A phenylalanine on a surface loop marks this site on the Holliday junction resolvase RecU from Hungatella, an enzyme that cuts four-way DNA junctions. Helices flank the loop, setting polar side chains beside hydrophobic ones. The binder was a nanobody of 113 residues, numbered here sequentially along the chain, as is the target. All structures and binding changes were computed by a model assessing predicted interfaces, and none was measured.

Target sequence, possibly a single domain of the protein: MVSNKTAGSRFEKEFAGILADHWFWVHLFQENKNGQPCDVIAMKNGRAYLIDCKDCQSEIFPLSRIEENQINAMILFSMMGNAPGMFAIRFPDRKIYLLQYTKLQELQEAGFKRINETVCRTQGIPLEQWLEWSDRDAGDNRE

Starting nanobody: DVQLQASGGGSVQAGGSLRLSCVASQNLSDSTFMGWYRQVPGSQRERVALILSDSPAYAGSVEGRFTISRDNAKNSIYLQMNNLKPEDSAVYYCRAFGSSDYWGQGTQVTVSS

In silico complex, binder last:
Amino acid sequence: MVSNKTAGSRFEKEFAGILADHWFWVHLFQENKNGQPCDVIAMKNGRAYLIDCKDCQSEIFPLSRIEENQINAMILFSMMGNAPGMFAIRFPDRKIYLLQYTKLQELQEAGFKRINETVCRTQGIPLEQWLEWSDRDAGDNRE
Amino acid sequence: DVQLQASGGGSVQAGGSLRLSCVASQNLSDSTFMGWYRQVPGSQRERVALILSDSPAYAGSVEGRFTISRDNAKNSIYLQMNNLKPEDSAVYYCRAFGSSDYWGQGTQVTVSS
Repeated sequence: MVSNKTAGSRFEKEFAGILADHWFWVHLFQENKNGQPCDVIAMKNGRAYLIDCKDCQSEIFPLSRIEENQINAMILFSMMGNAPGMFAIRFPDRKIYLLQYTKLQELQEAGFKRINETVCRTQGIPLEQWLEWSDRDAGDNRE
Repeated sequence: DVQLQASGGGSVQAGGSLRLSCVASQNLSDSTFMGWYRQVPGSQRERVALILSDSPAYAGSVEGRFTISRDNAKNSIYLQMNNLKPEDSAVYYCRAFGSSDYWGQGTQVTVSS
């Protein structure tokens, strides 16, 4: 039996549900297990995606929320031939943006300490736009 | 083609202030990095400050003393330089980069002790 209060409405569960609705194979890792510092692994169209979820409670996302162990896991994942790992960042208006870890490292190296929603939109991709791309590919393949 | 015009350089005594301006010939998108670099003869240009949308970034050597800002209505960025030191003496260049990469002509800053 899985139904319990620990399965409440958390961002990573909501995010995994959105991906599942768009025909991704999705697995939600349990938090802070040894060797697995990211929240979500997803697959579609022969591609795998490693994603960590960050629920941002303000208009400003501090880059200090990006953890070294998460980056190290994403680097290793990429070294295995996968797309760069991503952060899914939700803002208070409930919009979600995907940013590759490499973009966030570039911003940190450039000296940015904090970024706003506009930076996430322009340096990453809105989730809805990323999903539209994934649906178009899946639709084309079904014909 | 975009042109960047940098101005506001000059000579000042240590501890003084200067304000640099950079005007773009047309609007640049909010996905474009804009900022300031500096160069002394014989060295590579070094990043001083960047701004992306409303988010600034600074080199450690100028943090707390320099402030970058953006005025989209005037297609301009500014660098307010306070508590200037002799090691801040350099030619300062404005840059805009993203999908394209543009450099302004430099403006000389000279800080005497």

That phenylalanine is the target's F112. In the starting model, the binder's F33 in CDR1 and L50, L52, S55 and A57 in CDR2 gathered around it. The binder's D30 and S53 lay against the target's helical T118, S31 met T122, and framework residue R47 rested on A110. Each variant was made from the best design so far and compared with it. All substitutions were in the binder.

## Variant 1: D30L, S53Y, Y58E

With D30L in CDR1 and S53Y and Y58E in CDR2, the nanobody came out behind in the prediction. D30 and S53 had both rested against the target's T118, while Y58 had only grazed G111. The variant could not be placed reliably, leaving no new contacts to examine. A tyrosine might have crowded the helix, or the new charge might have been unwelcome, but the effects could not be separated. The starting design was kept.

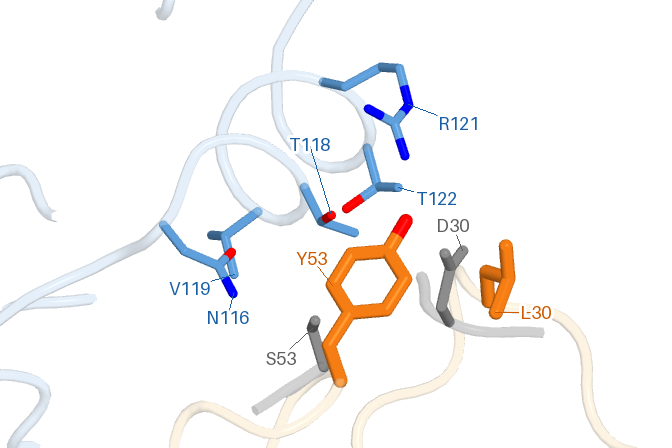
S53Y and D30L, laid onto the earlier design's pose near the target's T118, V119 and T122, with old side chains gray, new ones orange and target residues blue. Only one of the repeated predictions is pictured each time, with dashes for its possible hydrogen bonds; some don't hold up in repeat predictions, and the text doesn't count them.

## Variant 2: P56S

P56S, in CDR2, was expected to give a weaker binder. The proline had made only glancing contact with the target's F112, and with serine the binding position became uncertain. So small a contact hardly explains the loss. Proline restricts the backbone, and it may have helped hold CDR2 in shape. It stayed.

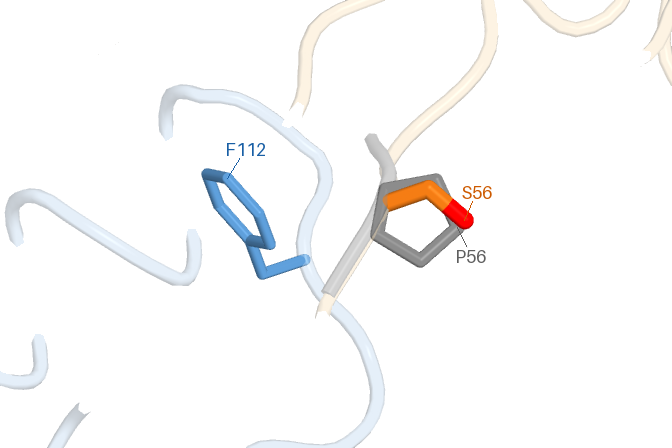
P56S beside the target's F112.

## Variant 3: D30L, S55M

Pairing D30L with S55M put the design far ahead in the prediction. S55 had touched just the target's F112, whereas methionine extended across I60, F112, R114, I115, N116 and V119. Its long, flexible, nonpolar side chain seems well suited to a patch made of hydrophobic residues and the stems of polar ones. Next door, the binder's D54 gained a hydrogen bond to the target's N116.

At position 30, leucine only brushed the target's T118 and T122, where aspartate had sat against T118. The contacts therefore pointed to methionine as the likelier source of the gain, although the pair did not prove it. Both substitutions were carried forward.

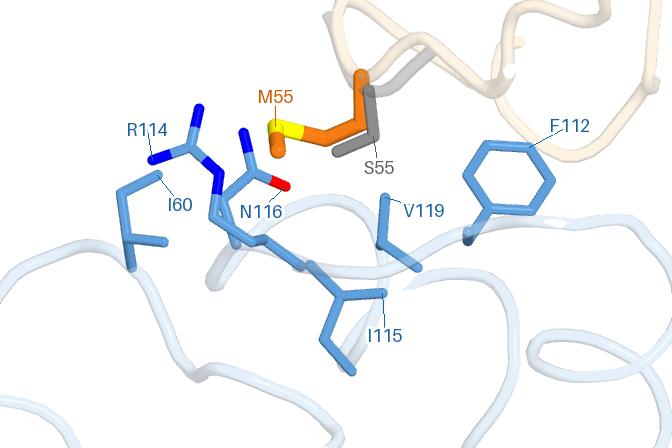
S55M among the target's I60, F112, R114, I115, N116 and V119.

## Variant 4: L50F

The single substitution L50F was expected to make a much weaker binder. Leucine had sat against the target's F112, and with phenylalanine the model found no dependable arrangement of the complex. An aromatic partner for an aromatic residue can look attractive, but a rigid ring needs room, and this part of CDR2 probably offered too little. Leucine was retained.

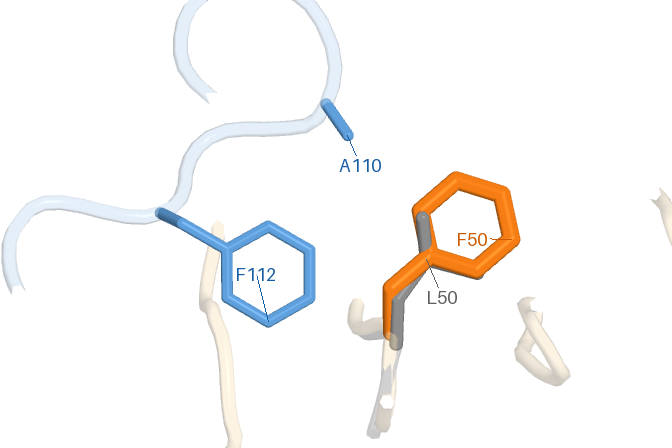
L50F near the target's A110 and F112.

## Variant 5: L52I, A57F

Combining L52I and A57F in CDR2 left the nanobody far behind in the prediction. L52 had bridged the target's F112, V119 and Q123, and A57 had lain against G111 and F112. No trustworthy pose emerged for the variant. Glycine lets a partner come very close to the backbone, so replacing the facing methyl group with a ring could have forced the loops apart. The reshaped side chain at 52 could also have contributed. Neither was kept.

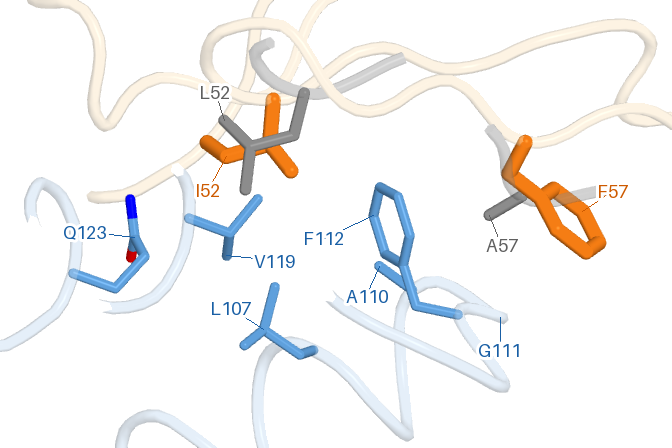
L52I and A57F with the target's G111, F112, V119 and Q123.

## Variant 6: S31D, A57D, Y58L

A much weaker binder was predicted for S31D, A57D and Y58L together. In the best design so far, S31 made a backbone hydrogen bond with the target's Q123, A57 met G111 and F112, and Y58 skimmed G111. The variant's placement was too uncertain to show what became of these contacts. Aspartate at 57 would have put a charge against a largely nonpolar surface, a plausible cost but not an isolated one. The set was dropped.

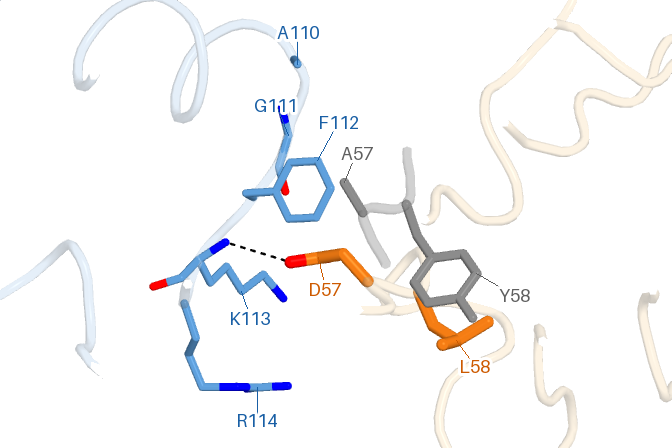
A57D and Y58L along the target's A110, G111, F112, K113 and R114.

## Variant 7: L52P

L52P came out far behind in the prediction. The leucine had reached the target's F112, V119 and Q123, tying the loop to the adjacent helix, and the proline variant had no convincing docked position. Proline has less reach, lacks a backbone NH and constrains the chain, so it may have harmed both the packing and the shape of CDR2. L52 remained.

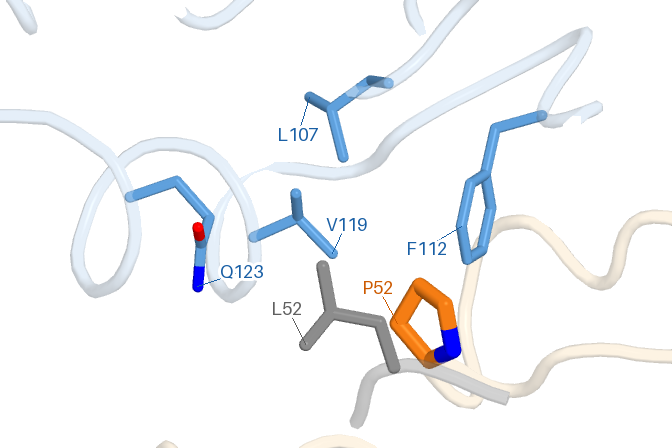
L52P, laid onto the earlier design's pose beside the target's L107, F112, V119 and Q123.

## Variant 8: S31L, M55R

With S31L and M55R, the design was expected to bind far more weakly. The model could not settle on a complex, so neither the backbone bond from S31 to the target's Q123 nor the broad footprint of M55 could be followed. Arginine is long like methionine, but it would have brought a positive charge toward the target's I60, I115 and V119, close to the similarly charged R114. That mismatch is a reasonable suspect, though S31L was not cleared. Both were discarded.

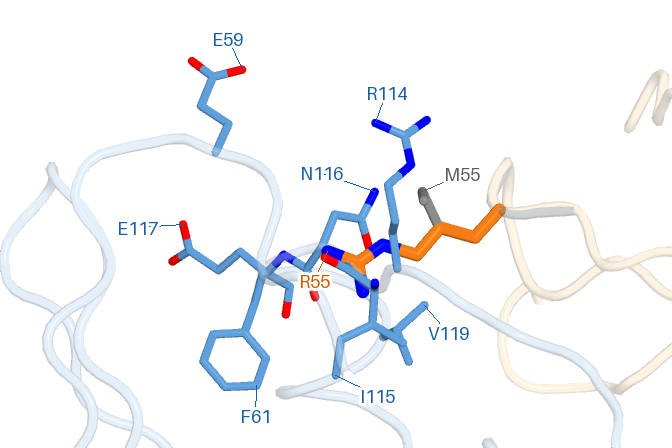
M55R, laid onto the earlier design's pose near the target's R114, I115, N116 and V119.

## Variant 9: L50I

The prediction put L50I far behind the best design so far. Leucine's contact with the target's F112 gave way to an interface that could not be modelled with confidence. Isoleucine has the same size and similar hydrophobicity, but it branches right next to the backbone. Together with L50F, this suggested that position 50 was sensitive to shape, and leucine again stayed.

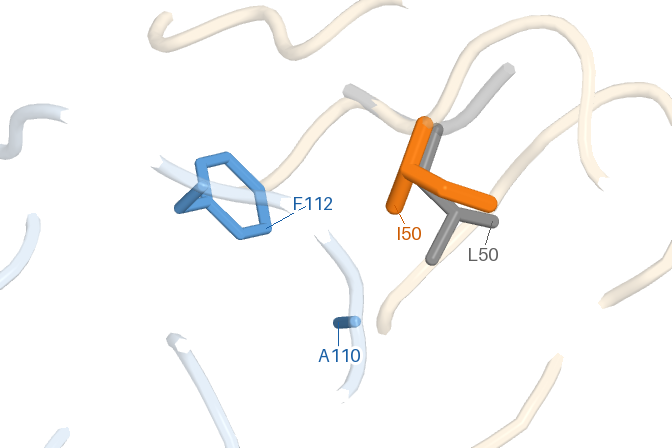
L50I next to the target's A110 and F112.

## Variant 10: L30H, L52V

L30H with L52V was expected to be a weaker binder. Histidine at 30 kept a faint contact with the target's T122 but lost the one with T118. Valine at 52 still met F112, yet no longer reached V119 or Q123. Shortening this side chain apparently broke its link to the helix, which seems a greater loss than the change at 30, though the two were not tested apart. Neither was carried forward.

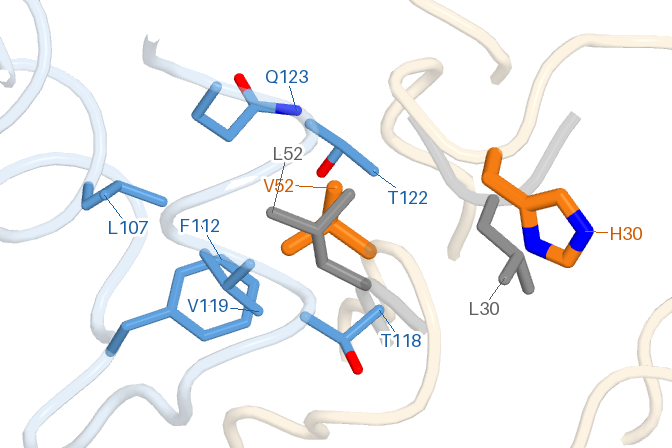
L52V and L30H facing the target's F112, T118, V119, T122 and Q123.

## Variant 11: F33Y

F33Y, in CDR1, came out ahead in the prediction. Phenylalanine had rested on the target's L107 and F112. Tyrosine preserved both contacts, and it also lay against E106 and formed a hydrogen bond to it. This is a natural setting for tyrosine, with the ring on a hydrophobic surface and the hydroxyl reaching an acidic group at its border. Since nothing else was substituted, the gain belonged to F33Y, and this became the best design so far.

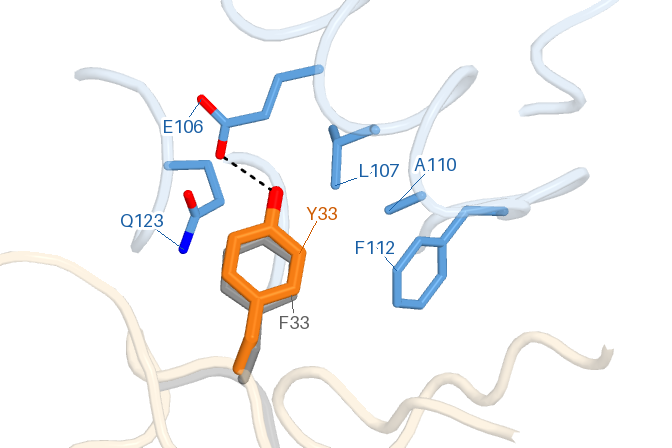
F33Y with the target's E106, L107 and F112.

## Variant 12: L50M, L52I

L50M and L52I together came out about level in the prediction. Methionine at 50 held on to the target's F112 but gave up A110, which leucine had by then been touching. Isoleucine at 52 retained F112, V119 and Q123. Elsewhere, the binder's Y33 picked up A110, R47 bonded to the backbone of the target's E109, and S53 formed a hydrogen bond with T122, while A57 lost G111.

These shifts seem to have cancelled, and the pair was not adopted. Flexible methionine may have fitted where phenylalanine and isoleucine could not. The tolerance of L52I here also made A57F the likelier problem in variant 5.

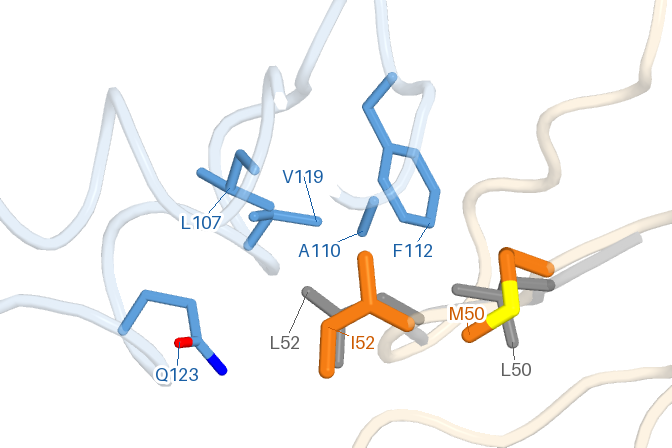
L52I and L50M around the target's A110, F112, V119 and Q123.

## Variant 13: Y33R, L50V, L52D

The combination of Y33R, L50V and L52D was expected to be a far weaker binder. Arginine at 33 made a salt bridge with the target's E106 and a hydrogen bond to Q123, but abandoned the ring's contacts with L107 and F112. Valine at 50 kept F112 and lost A110. Aspartate at 52 bonded to Q123 while still lying against F112 and V119. The binder's S53 gained a bond to T122 and its F97 met A110, but R47 lost its bond to the A110 backbone and A57 lost G111.

The new polar bonds probably could not repay the loss of hydrophobic cover and the cost of stripping water from a charge beside F112. None of the substitutions was kept.

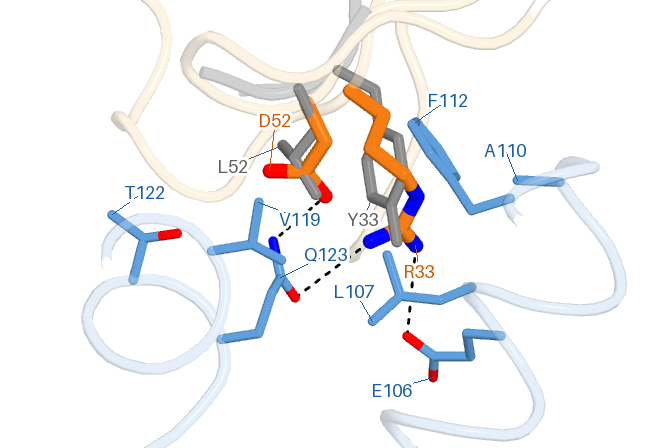
Y33R and L52D among the target's E106, L107, F112, V119 and Q123.

## Variant 14: L28I, T32V, S53A

A stronger binder was predicted when L28I and T32V in CDR1 joined S53A in CDR2. Positions 28 and 32 had no persistent contact with the target before or after. Serine at 53 had only skimmed the target's T118 and V119, whereas alanine sat firmly against T118. Removing the hydroxyl may have allowed a closer nonpolar fit, and the other substitutions may have steadied CDR1, but the contacts could not apportion the credit. All three entered the best design so far.

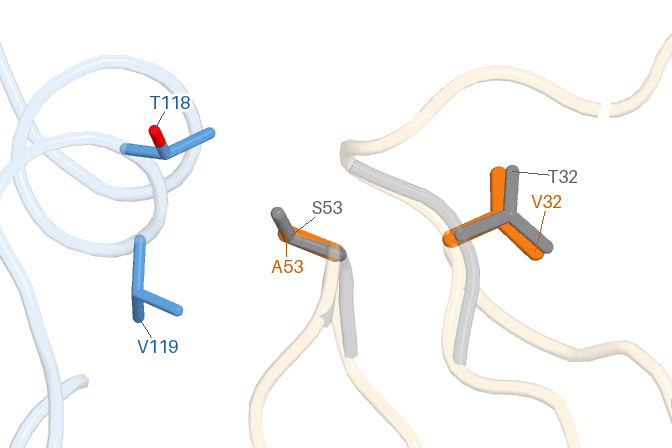
S53A and T32V, shown with the target's T118 and V119.

## Variant 15: L52W

L52W fell far behind in the prediction. Leucine had fitted among the target's F112, V119 and Q123, and with tryptophan no reliable complex was obtained. The indole was probably too bulky for a space that accepted leucine or isoleucine, so leucine was kept.

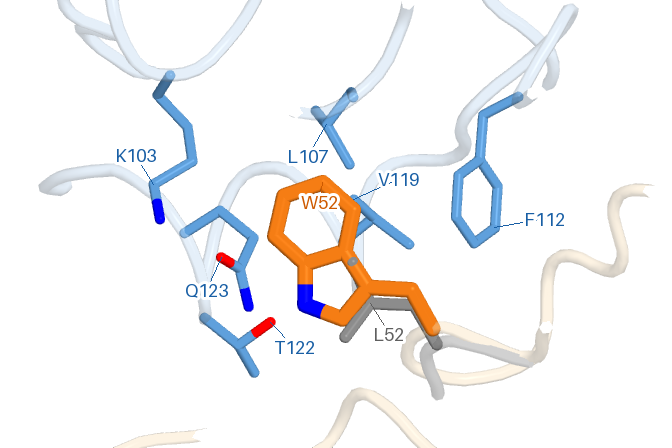
L52W, laid onto the earlier design's pose among the target's L107, F112, V119 and Q123.

## Variant 16: M55E

M55E was expected to give a much weaker binder. Glutamate formed a salt bridge with the target's R114 and a hydrogen bond to N116, and it touched F112, I115 and V119, but it lost methionine's contact with I60. Those bonds look appealing, yet a carboxylate must shed water to enter such a hydrophobic patch, and that likely cost more than they returned. Methionine stayed.

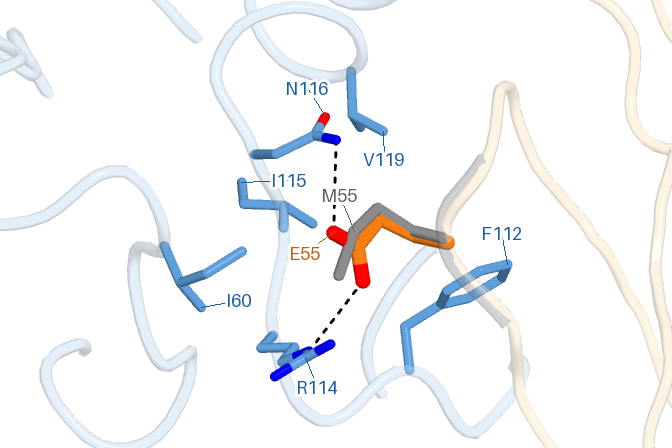
M55E with the target's I60, F112, R114, I115, N116 and V119.

## Variant 17: L30N

L30N left the expected binding essentially unchanged. Leucine had brushed the target's T118 and T122, and asparagine brushed only T122. Such indifference suggested a peripheral position and strengthened the case for S55M as the main contributor in variant 3. The substitution was not adopted.

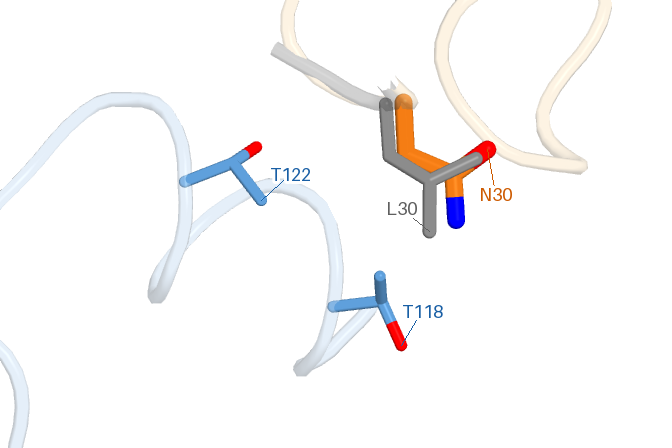
L30N near the target's T118 and T122.

## Variant 18: S31F, L50V, L52G

S31F, L50V and L52G together came out far behind in the prediction. S31 had bonded through its backbone to the target's Q123, L50 had met A110 and F112, and L52 had spanned F112, V119 and Q123. The variant could not be positioned with any certainty. Shrinking both leucines plausibly hollowed out the surface facing F112, although the ring at 31 might also have interfered. The set was discarded.

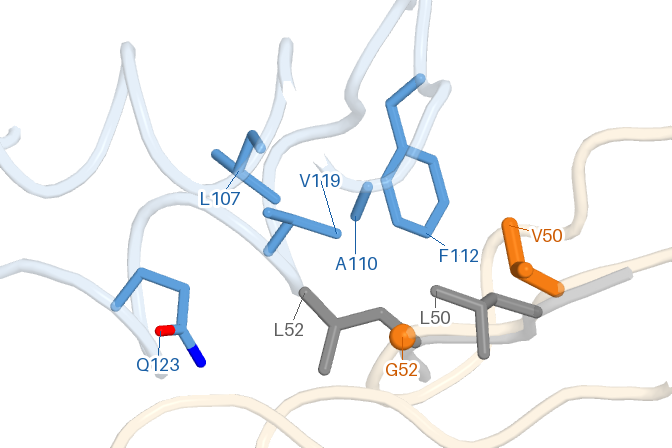
L52G and L50V opposite the target's A110, F112, V119 and Q123.

## The resulting design

The best design overall was variant 14, carrying L28I, D30L, T32V, F33Y, S53A and S55M. It was expected to be a far stronger binder than the starting nanobody, and its interface was modelled with confidence.

Final sequence: DVQLQASGGGSVQAGGSLRLSCVASQNISLSVYMGWYRQVPGSQRERVALILADMPAYAGSVEGRFTISRDNAKNSIYLQMNNLKPEDSAVYYCRAFGSSDYWGQGTQVTVSS

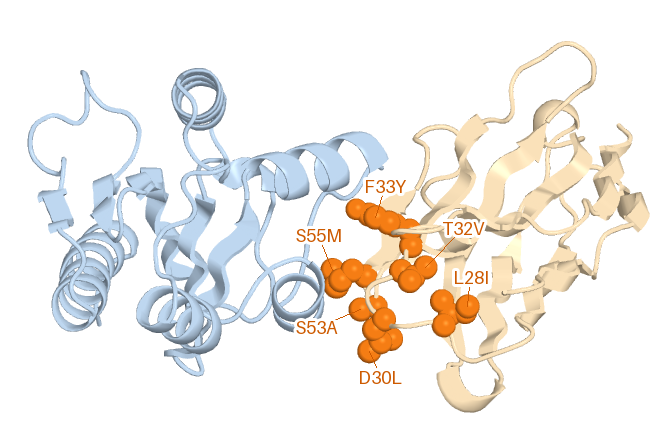
The whole final complex, with the target pale blue, the binder pale orange and side chains that differ from the start as orange spheres.

## What this target wants

The predictions favored a close-fitting hydrophobic surface around the target's F112, supplied by the binder's positions 33, 50, 52 and 57. Tyrosine suited 33, covering L107 and F112 while bonding to E106. Leucine suited 50 and 52, with methionine and isoleucine, respectively, tolerated as a pair. At 55, the preference was for methionine, long and uncharged, reaching across the target's I60, R114, I115, N116 and V119. Alanine at 53 and 57 allowed a close approach to T118 and G111, and proline at 56 was worth keeping.

Polar contacts bordered this core in the final model. The binder's S31 bonded through its backbone to the target's Q123, D54 to N116, and R47 to the backbone of A110, while framework residue E63 formed a salt bridge with K113. Position 30 appeared forgiving.

The predictions argued against large rings at 50 or 52, branching next to the backbone at 50, and proline or shortened side chains at 52. Variants with bulk or charge at 57 also fared poorly, though always with other substitutions present. Above all, they disfavored trading hydrophobic contact for charge within the core, even when the charge found a salt-bridge partner.